Design review of a minibinder against a Chloroflexota N-acetyltransferase

The binder covers two adjoining surfaces of an N-acetyltransferase from Chloroflexota: the side of a helix bearing glutamates, small residues and tyrosines, and a pocket formed largely by neighboring strands. All structures and binding effects described here come from computation, and none has been measured at the bench.

Target sequence: MLRLQTDRLDLVAGSEQAAQAAKGGIRQLESIIGVKVAQPWFEEEGSALMTYYAYLITANPNMIGYGLWLIIERADKTMIGTAGFKGLPDDNGMIEIGYGIDAHYRRQGYTFEAARALIDWAFTQPGVRVVTAECLTNNLGSIRVLEKLGMERTGIVGSYIKWRLPKPEAAAT

Starting binder sequence: DDDRLGGWEDRRRRRAKQRLLRVAKELDELRRRAERNRDDDFDREDFEREIAARLEIMEQNARLFWN

The predicted pose of the binder on its target:
């Protein structure tokens, strides 16, 4: 039941039940999560990604919150994609964020809105000091989101730009 | 606007999806096989290595769908 709210989104940590339902198809996933699922996103990305998550979370149930989160747009009552983390923070306090949403919902600020909320949540978690990201050098949409989040480029490795955002010192309580 | 670049990216993601789903079926078969053979012939260490190897393949292909 780990859930965050933003102005337009509900962000729900992916449960094992939701991930297993996605393996059974879009209708099973919709039944379990109680909202529609953007079909083009599910067919192109979501079914494969959530199938992987099902096997991951079964093997590592302690990763709830540190894996895949569902992005639900409240007004449309629709899951429009996923965001989240590629595992627990490492020994240096680094955790990597990822995201992807349905093409129909892009360029409306949803990815930034989701990523902002998840980064803020991550910085409240034990052992998280730095959020990292990577994106393909030709992914202009992701580049704009990561720049707007205030992340700094740390280099290029292969086809990927690498990014980091240290925890704000003044915001700590 | 570059159809050649976009087509290559689409083919990469399509292959990653297919490979991920194929490996998922292999995992299901491994688990069903383990359930059928959990007596004397079962090598738990080998089974766990086979599972871990396939999870790693799935992870590598799943990374193509985020960012």
């Amino acid at each position: 039941m780990l859930r965050l709210q933003t102005d337009r989104l509900d962000l729900v940590a992916g449960s094992e039940q939701a991930a297993q339902a996605a393996k059974g198809g879009i209708r099973q996933l919709e039944s379990i999560i109680g909202v529609k699922v953007a079909q083009p996103w599910f067919e192109e990305e979501g079914s494969a990604l959530m199938t992987y998550y099902a096997y991951l979370i079964t093997a590592n149930p302690n990763m709830i919150g540190y894996g895949l989160w569902l992005i639900i747009e409240r007004a449309d009552k629709t899951m429009i994609g996923t965001a989240g983390f590629k595992g627990l923070p490492d020994d240096n306090g680094m955790i990597e964020i990822g995201y992807g949403i349905d093409a129909h919902y892009r360029r409306q600020g949803y990815t930034f809105e989701a990523a902002r909320a998840l980064i803020d949540w991550a910085f409240t978690q034990p052992g998280v000091r730095v959020v990292t990201a990577e994106c393909l050098t030709n992914n202009l949409g992701s580049i704009r989101v990561l720049e707007k989040l205030g992340m700094e480029r740390t280099g290029i490795v292969g086809s990927y730009i690498k990014w980091r955002l240290p925890k704000p010192e003044a915001a700590a309580t | 606007d570059d159809d050649r670049l976009g087509g290559w990216e689409d083919r990469r993601r399509r292959r990653a999806k297919q490979r991920l789903l194929r490996v998922a079926k292999e995992l299901d078969e491994l688990r069903r096989r383990a359930e059928r053979n959990r007596d004397d012939d079962f090598d738990r260490e080998d089974f766990e290595r086979e599972i871990a190897a396939r999870l790693e393949i799935m992870e590598q292909n799943a990374r193509l769908f985020w960012n």

The binder has 67 residues, arranged as two helices and a short tail. Both helices lie against the target helix around Ala48, Thr51, Tyr52 and Tyr55. In the tail, binder Trp66 occupies the pocket, and binder Asn67 hydrogen-bonds with target Tyr99, Glu134 and Asn139. Each variant is made from, and compared with, the working design, meaning the best binder so far. All mutations are in the binder.

Trp8Arg replaces a first-helix tryptophan that has no steady contact with the target. Predicted binding is essentially unchanged, and the starting sequence remains the working design. Arginine finds no lasting partner either, suggesting that the position lies outside the interface.

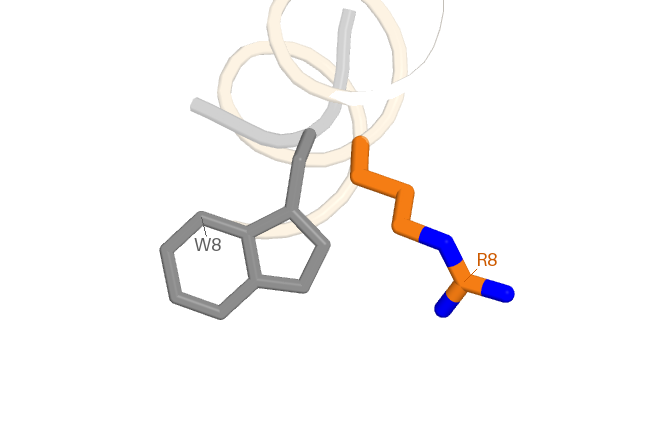
Trp8Arg, with the old side chain in gray and the new one in orange; target residues, blue in the close-ups, are too distant to appear here. These views use one predicted model apiece and draw its polar contacts as dashes; the description keeps to bonds found in a majority of the models.

Glu9Asn removes the charge from a first-helix residue that grazes target Leu136 and Asn138. The calculation has no real preference, so Glu9 stays. Asparagine makes no steady contact, and the glancing ones it gives up probably count for little.

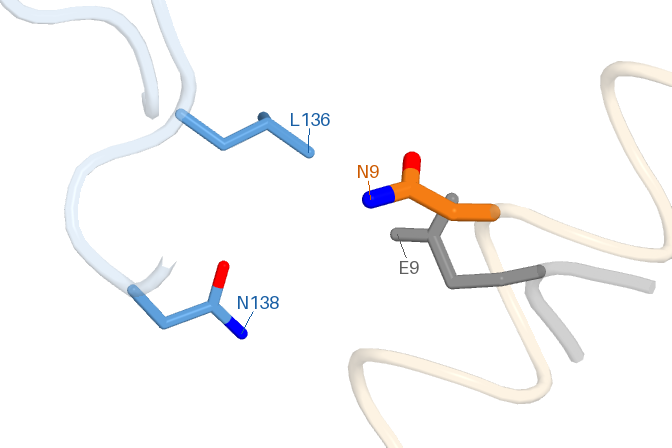
Glu9Asn beside target Leu136 and Asn138.

Met58Trp enlarges a second-helix residue that rests against target Tyr52 and Tyr55. The variant is strongly disfavored by the calculation and is dropped. The binder can no longer be placed reliably, perhaps because a rigid indole cannot fit where the slender methionine lies.

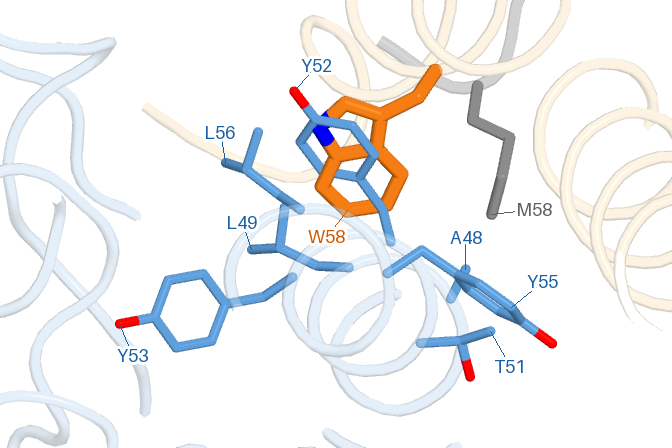
Met58Trp, with the variant laid onto the earlier design's pose, among target residues including Thr51, Tyr52 and Tyr55.

Phe65Tyr adds a hydroxyl to the ring at the end of the second helix, which contacts target Glu45 and Ala48. This is predicted to diminish binding greatly, and Phe65 is kept. With no dependable model of the complex, the cause is uncertain, but the hydroxyl may be forced into a spot that offers it no hydrogen bond.

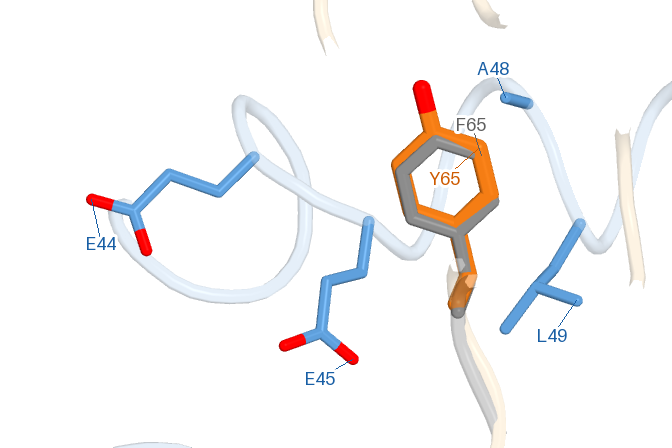
Phe65Tyr near target Glu44, Glu45, Ala48 and Leu49.

Trp66Thr shrinks the tail residue that nestles among target Leu49, Leu68, Thr82, Ala83, Gly84, Lys86, Gly98 and Tyr99 and hydrogen-bonds to Thr82. The variant underperforms in silico and is set aside. Threonine retains only the packing against target Leu49 and adds a hydrogen bond to Lys86, which apparently cannot make up for leaving most of the pocket empty.

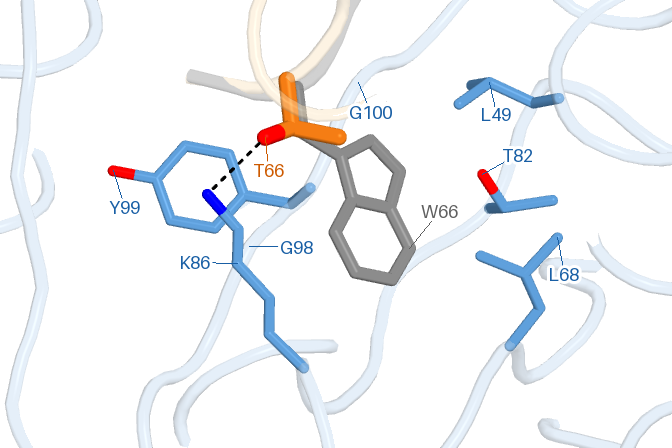
Trp66Thr with target residues including Leu49, Leu68, Thr82, Lys86 and Tyr99.

Leu20Phe puts an aromatic ring where the first helix meets target Ala48, Thr51 and Tyr52. Predicted binding is sharply reduced, so the mutation is discarded. No trustworthy bound arrangement emerges, plausibly because the helices approach too closely here to admit a phenyl ring.

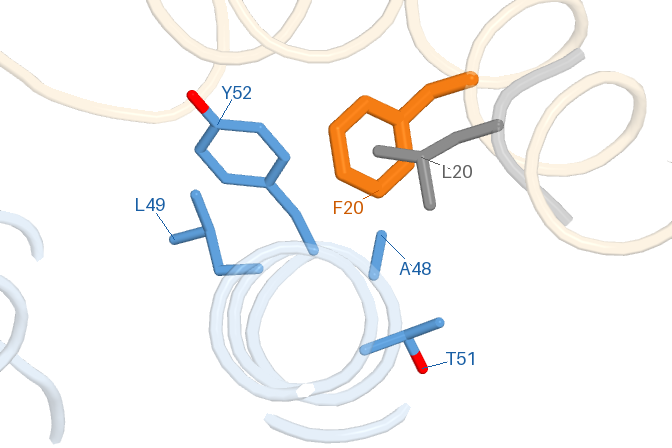
Leu20Phe facing target Ala48, Leu49, Thr51 and Tyr52.

Met58Leu swaps the methionine lying against target Tyr52 and Tyr55 for a branched residue of similar size. It is disfavored by the calculation, and methionine stays. Leucine touches both tyrosines, and binder Arg63 is no longer close to the like charge of target Lys86, so the contacts do not explain the loss. An unbranched, flexible chain may simply fit the rings better.

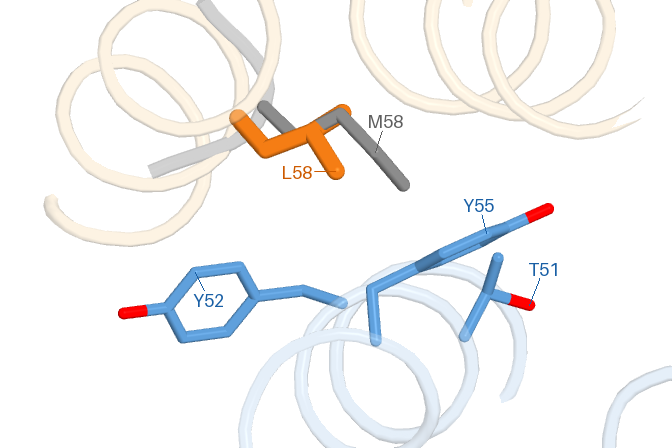
Met58Leu alongside target Thr51, Tyr52 and Tyr55.

Leu21Phe introduces a ring at a first-helix position that touches only target Thr51. The mutation is predicted to boost binding, and this variant becomes the working design. Phenylalanine keeps that contact and extends over target Ser47 and Ala48, while binder Leu20 loses touch with target Tyr52. The small target side chains probably leave a shallow surface that a flat ring covers well.

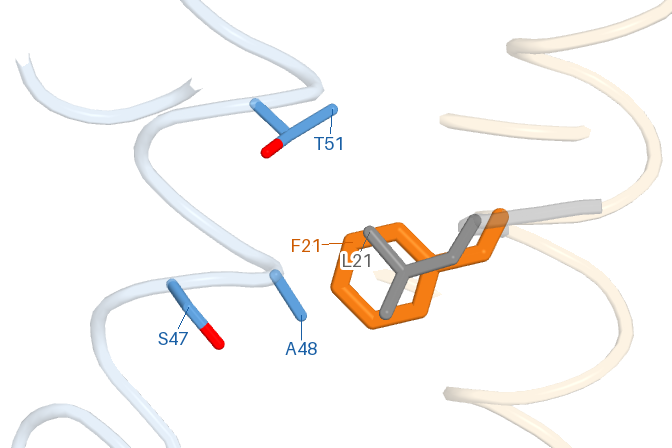
Leu21Phe with target Ser47, Ala48 and Thr51.

Ala62Lys places a long, charged side chain where a methyl group on the second helix meets target Tyr52. The variant underperforms badly in silico, and Ala62 is retained. The prediction settles on no reliable binding mode. Crowding and the cost of burying a charge are both plausible causes.

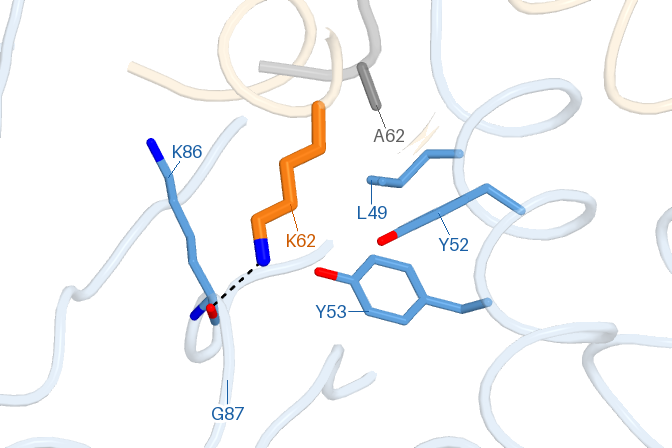
Ala62Lys amid target Leu49, Tyr52, Tyr53, Lys86 and Gly87.

Leu20Ile moves the branch point of a side chain that now contacts target Ala48 and Thr51. Predicted binding is improved, and Ile20 joins Phe21 in the working design. Isoleucine touches only target Ala48. Elsewhere, binder Trp66 gains contact with target Phe85, and binder Phe65 loses target Ala48. The compact shape may suit a tight gap and let the tail settle further into its pocket, though that link is an inference.

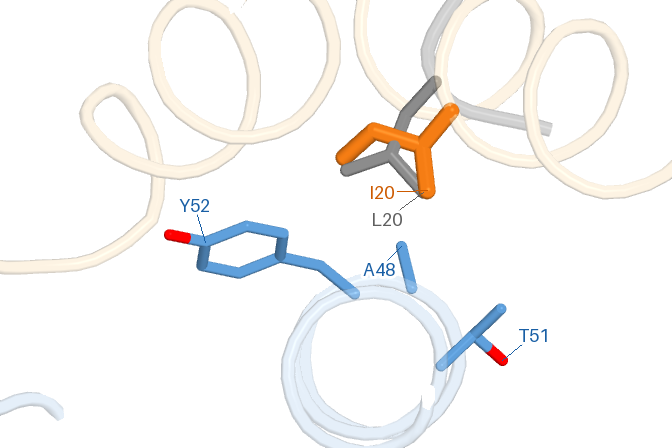
Leu20Ile opposite target Ala48, Thr51 and Tyr52.

Met58Gln substitutes a polar chain of similar length for the methionine, which now lies against target Thr51, Tyr52 and Tyr55. The calculation heavily disfavors it, and it is not carried forward. Glutamine keeps only the Tyr52 contact, and binder Ala24 and Asp28 lose their hydrogen bonds to target Tyr55, with Ala24 losing its packing there too. Taken with tryptophan and leucine, this suggests that the site needs a side chain that is at once nonpolar, slim and flexible.

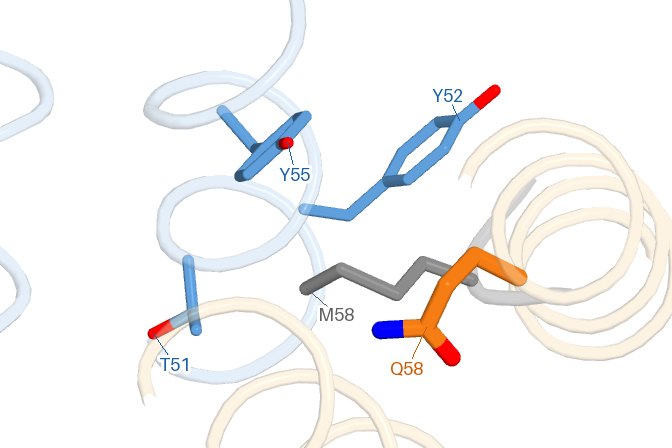
Met58Gln next to target Thr51, Tyr52 and Tyr55.

Glu9His changes a residue that, in the working design, just brushes target Leu136. The variant performs about equally in silico and is not adopted. Histidine skims target Leu136 and Asn138, consistent with a peripheral position where side-chain identity matters little.

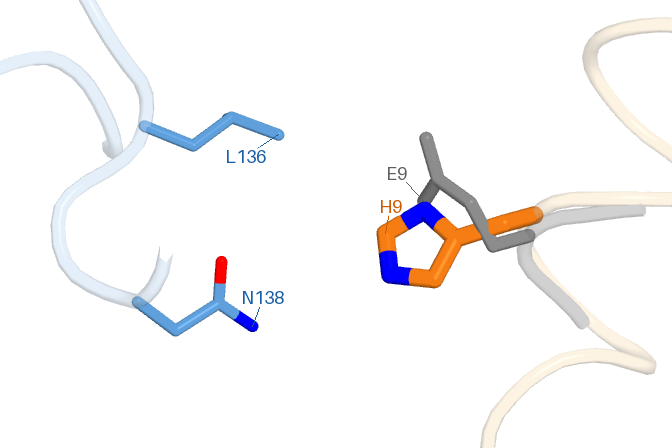
Glu9His near target Leu136 and Asn138.

Phe65Arg sets a positive charge in place of the ring that leans on target Glu45. Predicted binding is greatly reduced, and phenylalanine remains. Although a salt bridge is conceivable, the binder has no well-defined placement. The ring likely supplies nonpolar packing against the glutamate's carbon chain that arginine cannot reproduce.

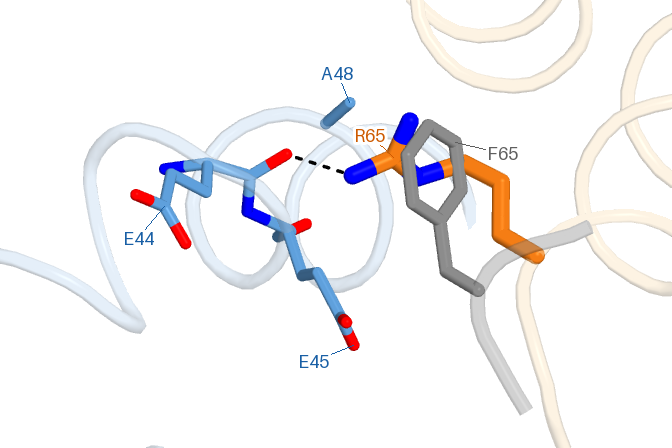
Phe65Arg with target Glu44, Glu45 and Ala48.

Arg12Lys conserves the charge of a first-helix residue in marginal contact with target Tyr160. The calculation rates the two designs about level, so Arg12 stays. Lysine has no steady target contact, implying that the original one contributes little.

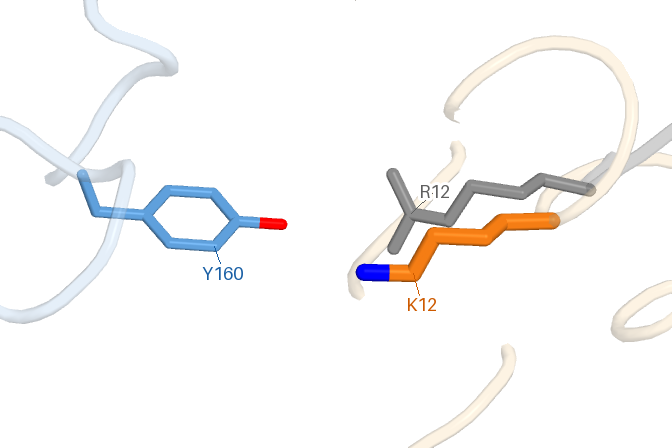
Arg12Lys beside target Tyr160.

Arg63Trp replaces a second-helix arginine that forms salt bridges with target Glu96 and Glu134 but sits near the positive target Lys86. Predicted binding is about the same, and the working design stands. Tryptophan lies against Lys86, binder Glu59 gains a hydrogen bond to target Tyr52, and binder Trp66 loses its packing against target Thr82. The new contacts and relief from repulsion may roughly offset what is lost.

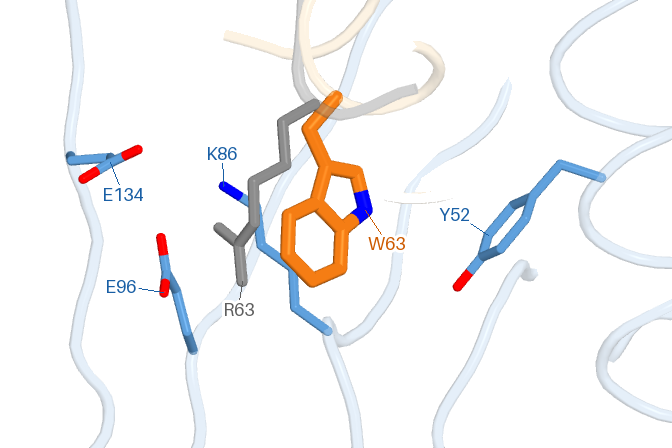
Arg63Trp among target Tyr52, Lys86, Glu96 and Glu134.

Arg4Asp reverses a charge near the binder's amino terminus, where there is no persistent target contact. The mutation is neutral in silico and is left out. Aspartate also stays clear of the target, which likely explains the indifference, although binder Arg63 picks up packing against target Lys86.

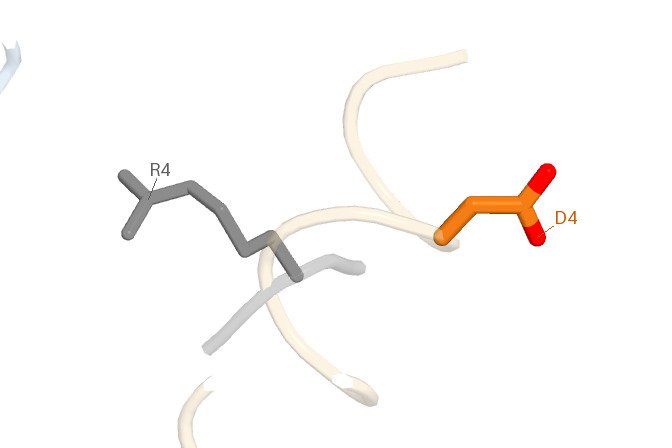
Arg4Asp, with the old binder laid onto the new pose and no target residue near enough to draw.

Phe65Trp enlarges the aromatic ring resting on target Glu45. It is predicted to diminish binding and is not kept. Tryptophan still contacts Glu45, so the contacts offer no clear cause. Because it costs less than tyrosine or arginine, size alone seems not to be the issue; the site may prefer a phenyl shape and tolerate a polar tip poorly.

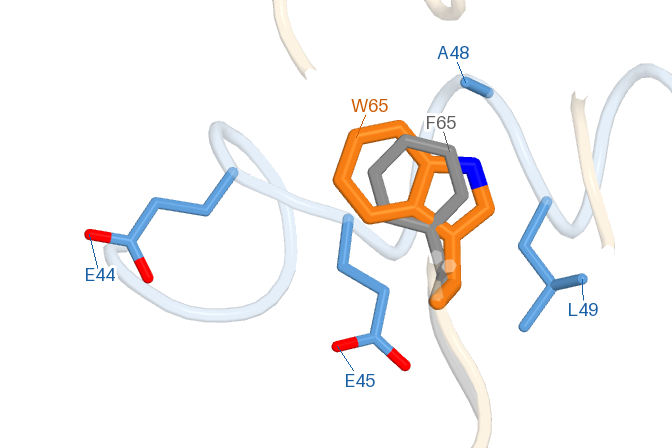
Phe65Trp alongside target Glu44, Glu45, Ala48 and Leu49.

Leu64Tyr brings an aromatic side chain to a second-helix position that only grazes target Tyr160. Predicted binding is effectively unchanged, and Leu64 stays. Tyrosine makes the same faint contact, while binder Phe65 regains target Ala48 and binder Arg63 loses its salt bridge to target Glu96, shifts that may cancel.

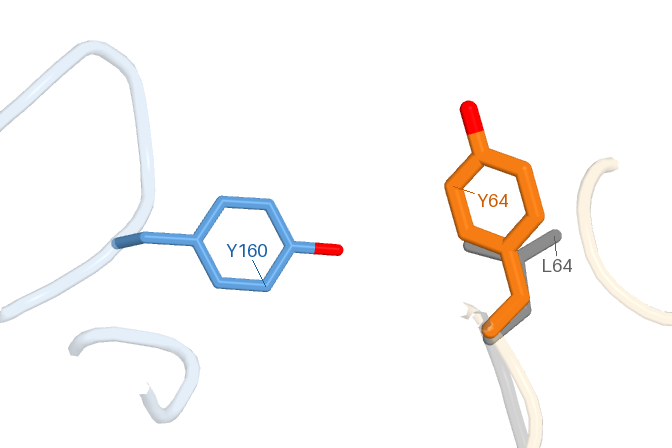
Leu64Tyr near target Tyr160.

The best design overall carries Leu20Ile/Leu21Phe. It far outperforms the starting binder in silico, and its interface is predicted with confidence.

Final binder sequence: DDDRLGGWEDRRRRRAKQRIFRVAKELDELRRRAERNRDDDFDREDFEREIAARLEIMEQNARLFWN

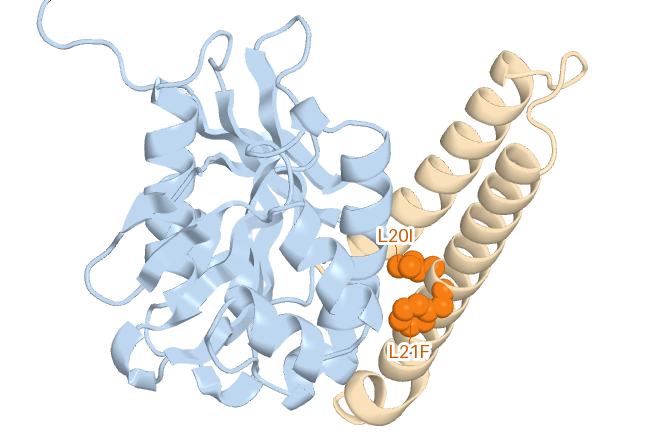
The final complex, with the target in pale blue, the binder in pale orange and the side chains of Leu20Ile/Leu21Phe as orange spheres.

Along the target helix, the predictions favor closely fitted nonpolar side chains. These are binder Ile20 against target Ala48, binder Phe21 across target Ser47, Ala48 and Thr51, and binder Met58 against target Thr51, Tyr52 and Tyr55. They also favor keeping the binder's small Ala62 at target Tyr52, its Phe65 on target Glu45, and its large Trp66 in the pocket.

Other modelled contacts are untested by mutation and are sensible to preserve. Binder Ala24, Leu27, Asp28 and Leu55 surround target Tyr55, and binder Glu59 meets target Tyr52. Binder Arg13 pairs with target Glu45, binder Lys17 hydrogen-bonds to the backbone of target Glu43, and binder Asn67 ties the tail to the target's strands.

The calculations argue against a bulky ring at binder position 20 or 58, branching or polarity at 58, a long charged chain at 62, a polar, charged or larger replacement at 65, and a small residue at 66. The substitutions tried at binder positions 4, 8, 9, 12, 63 and 64 leave predicted binding about the same, making these the likeliest places to accept changes for other purposes.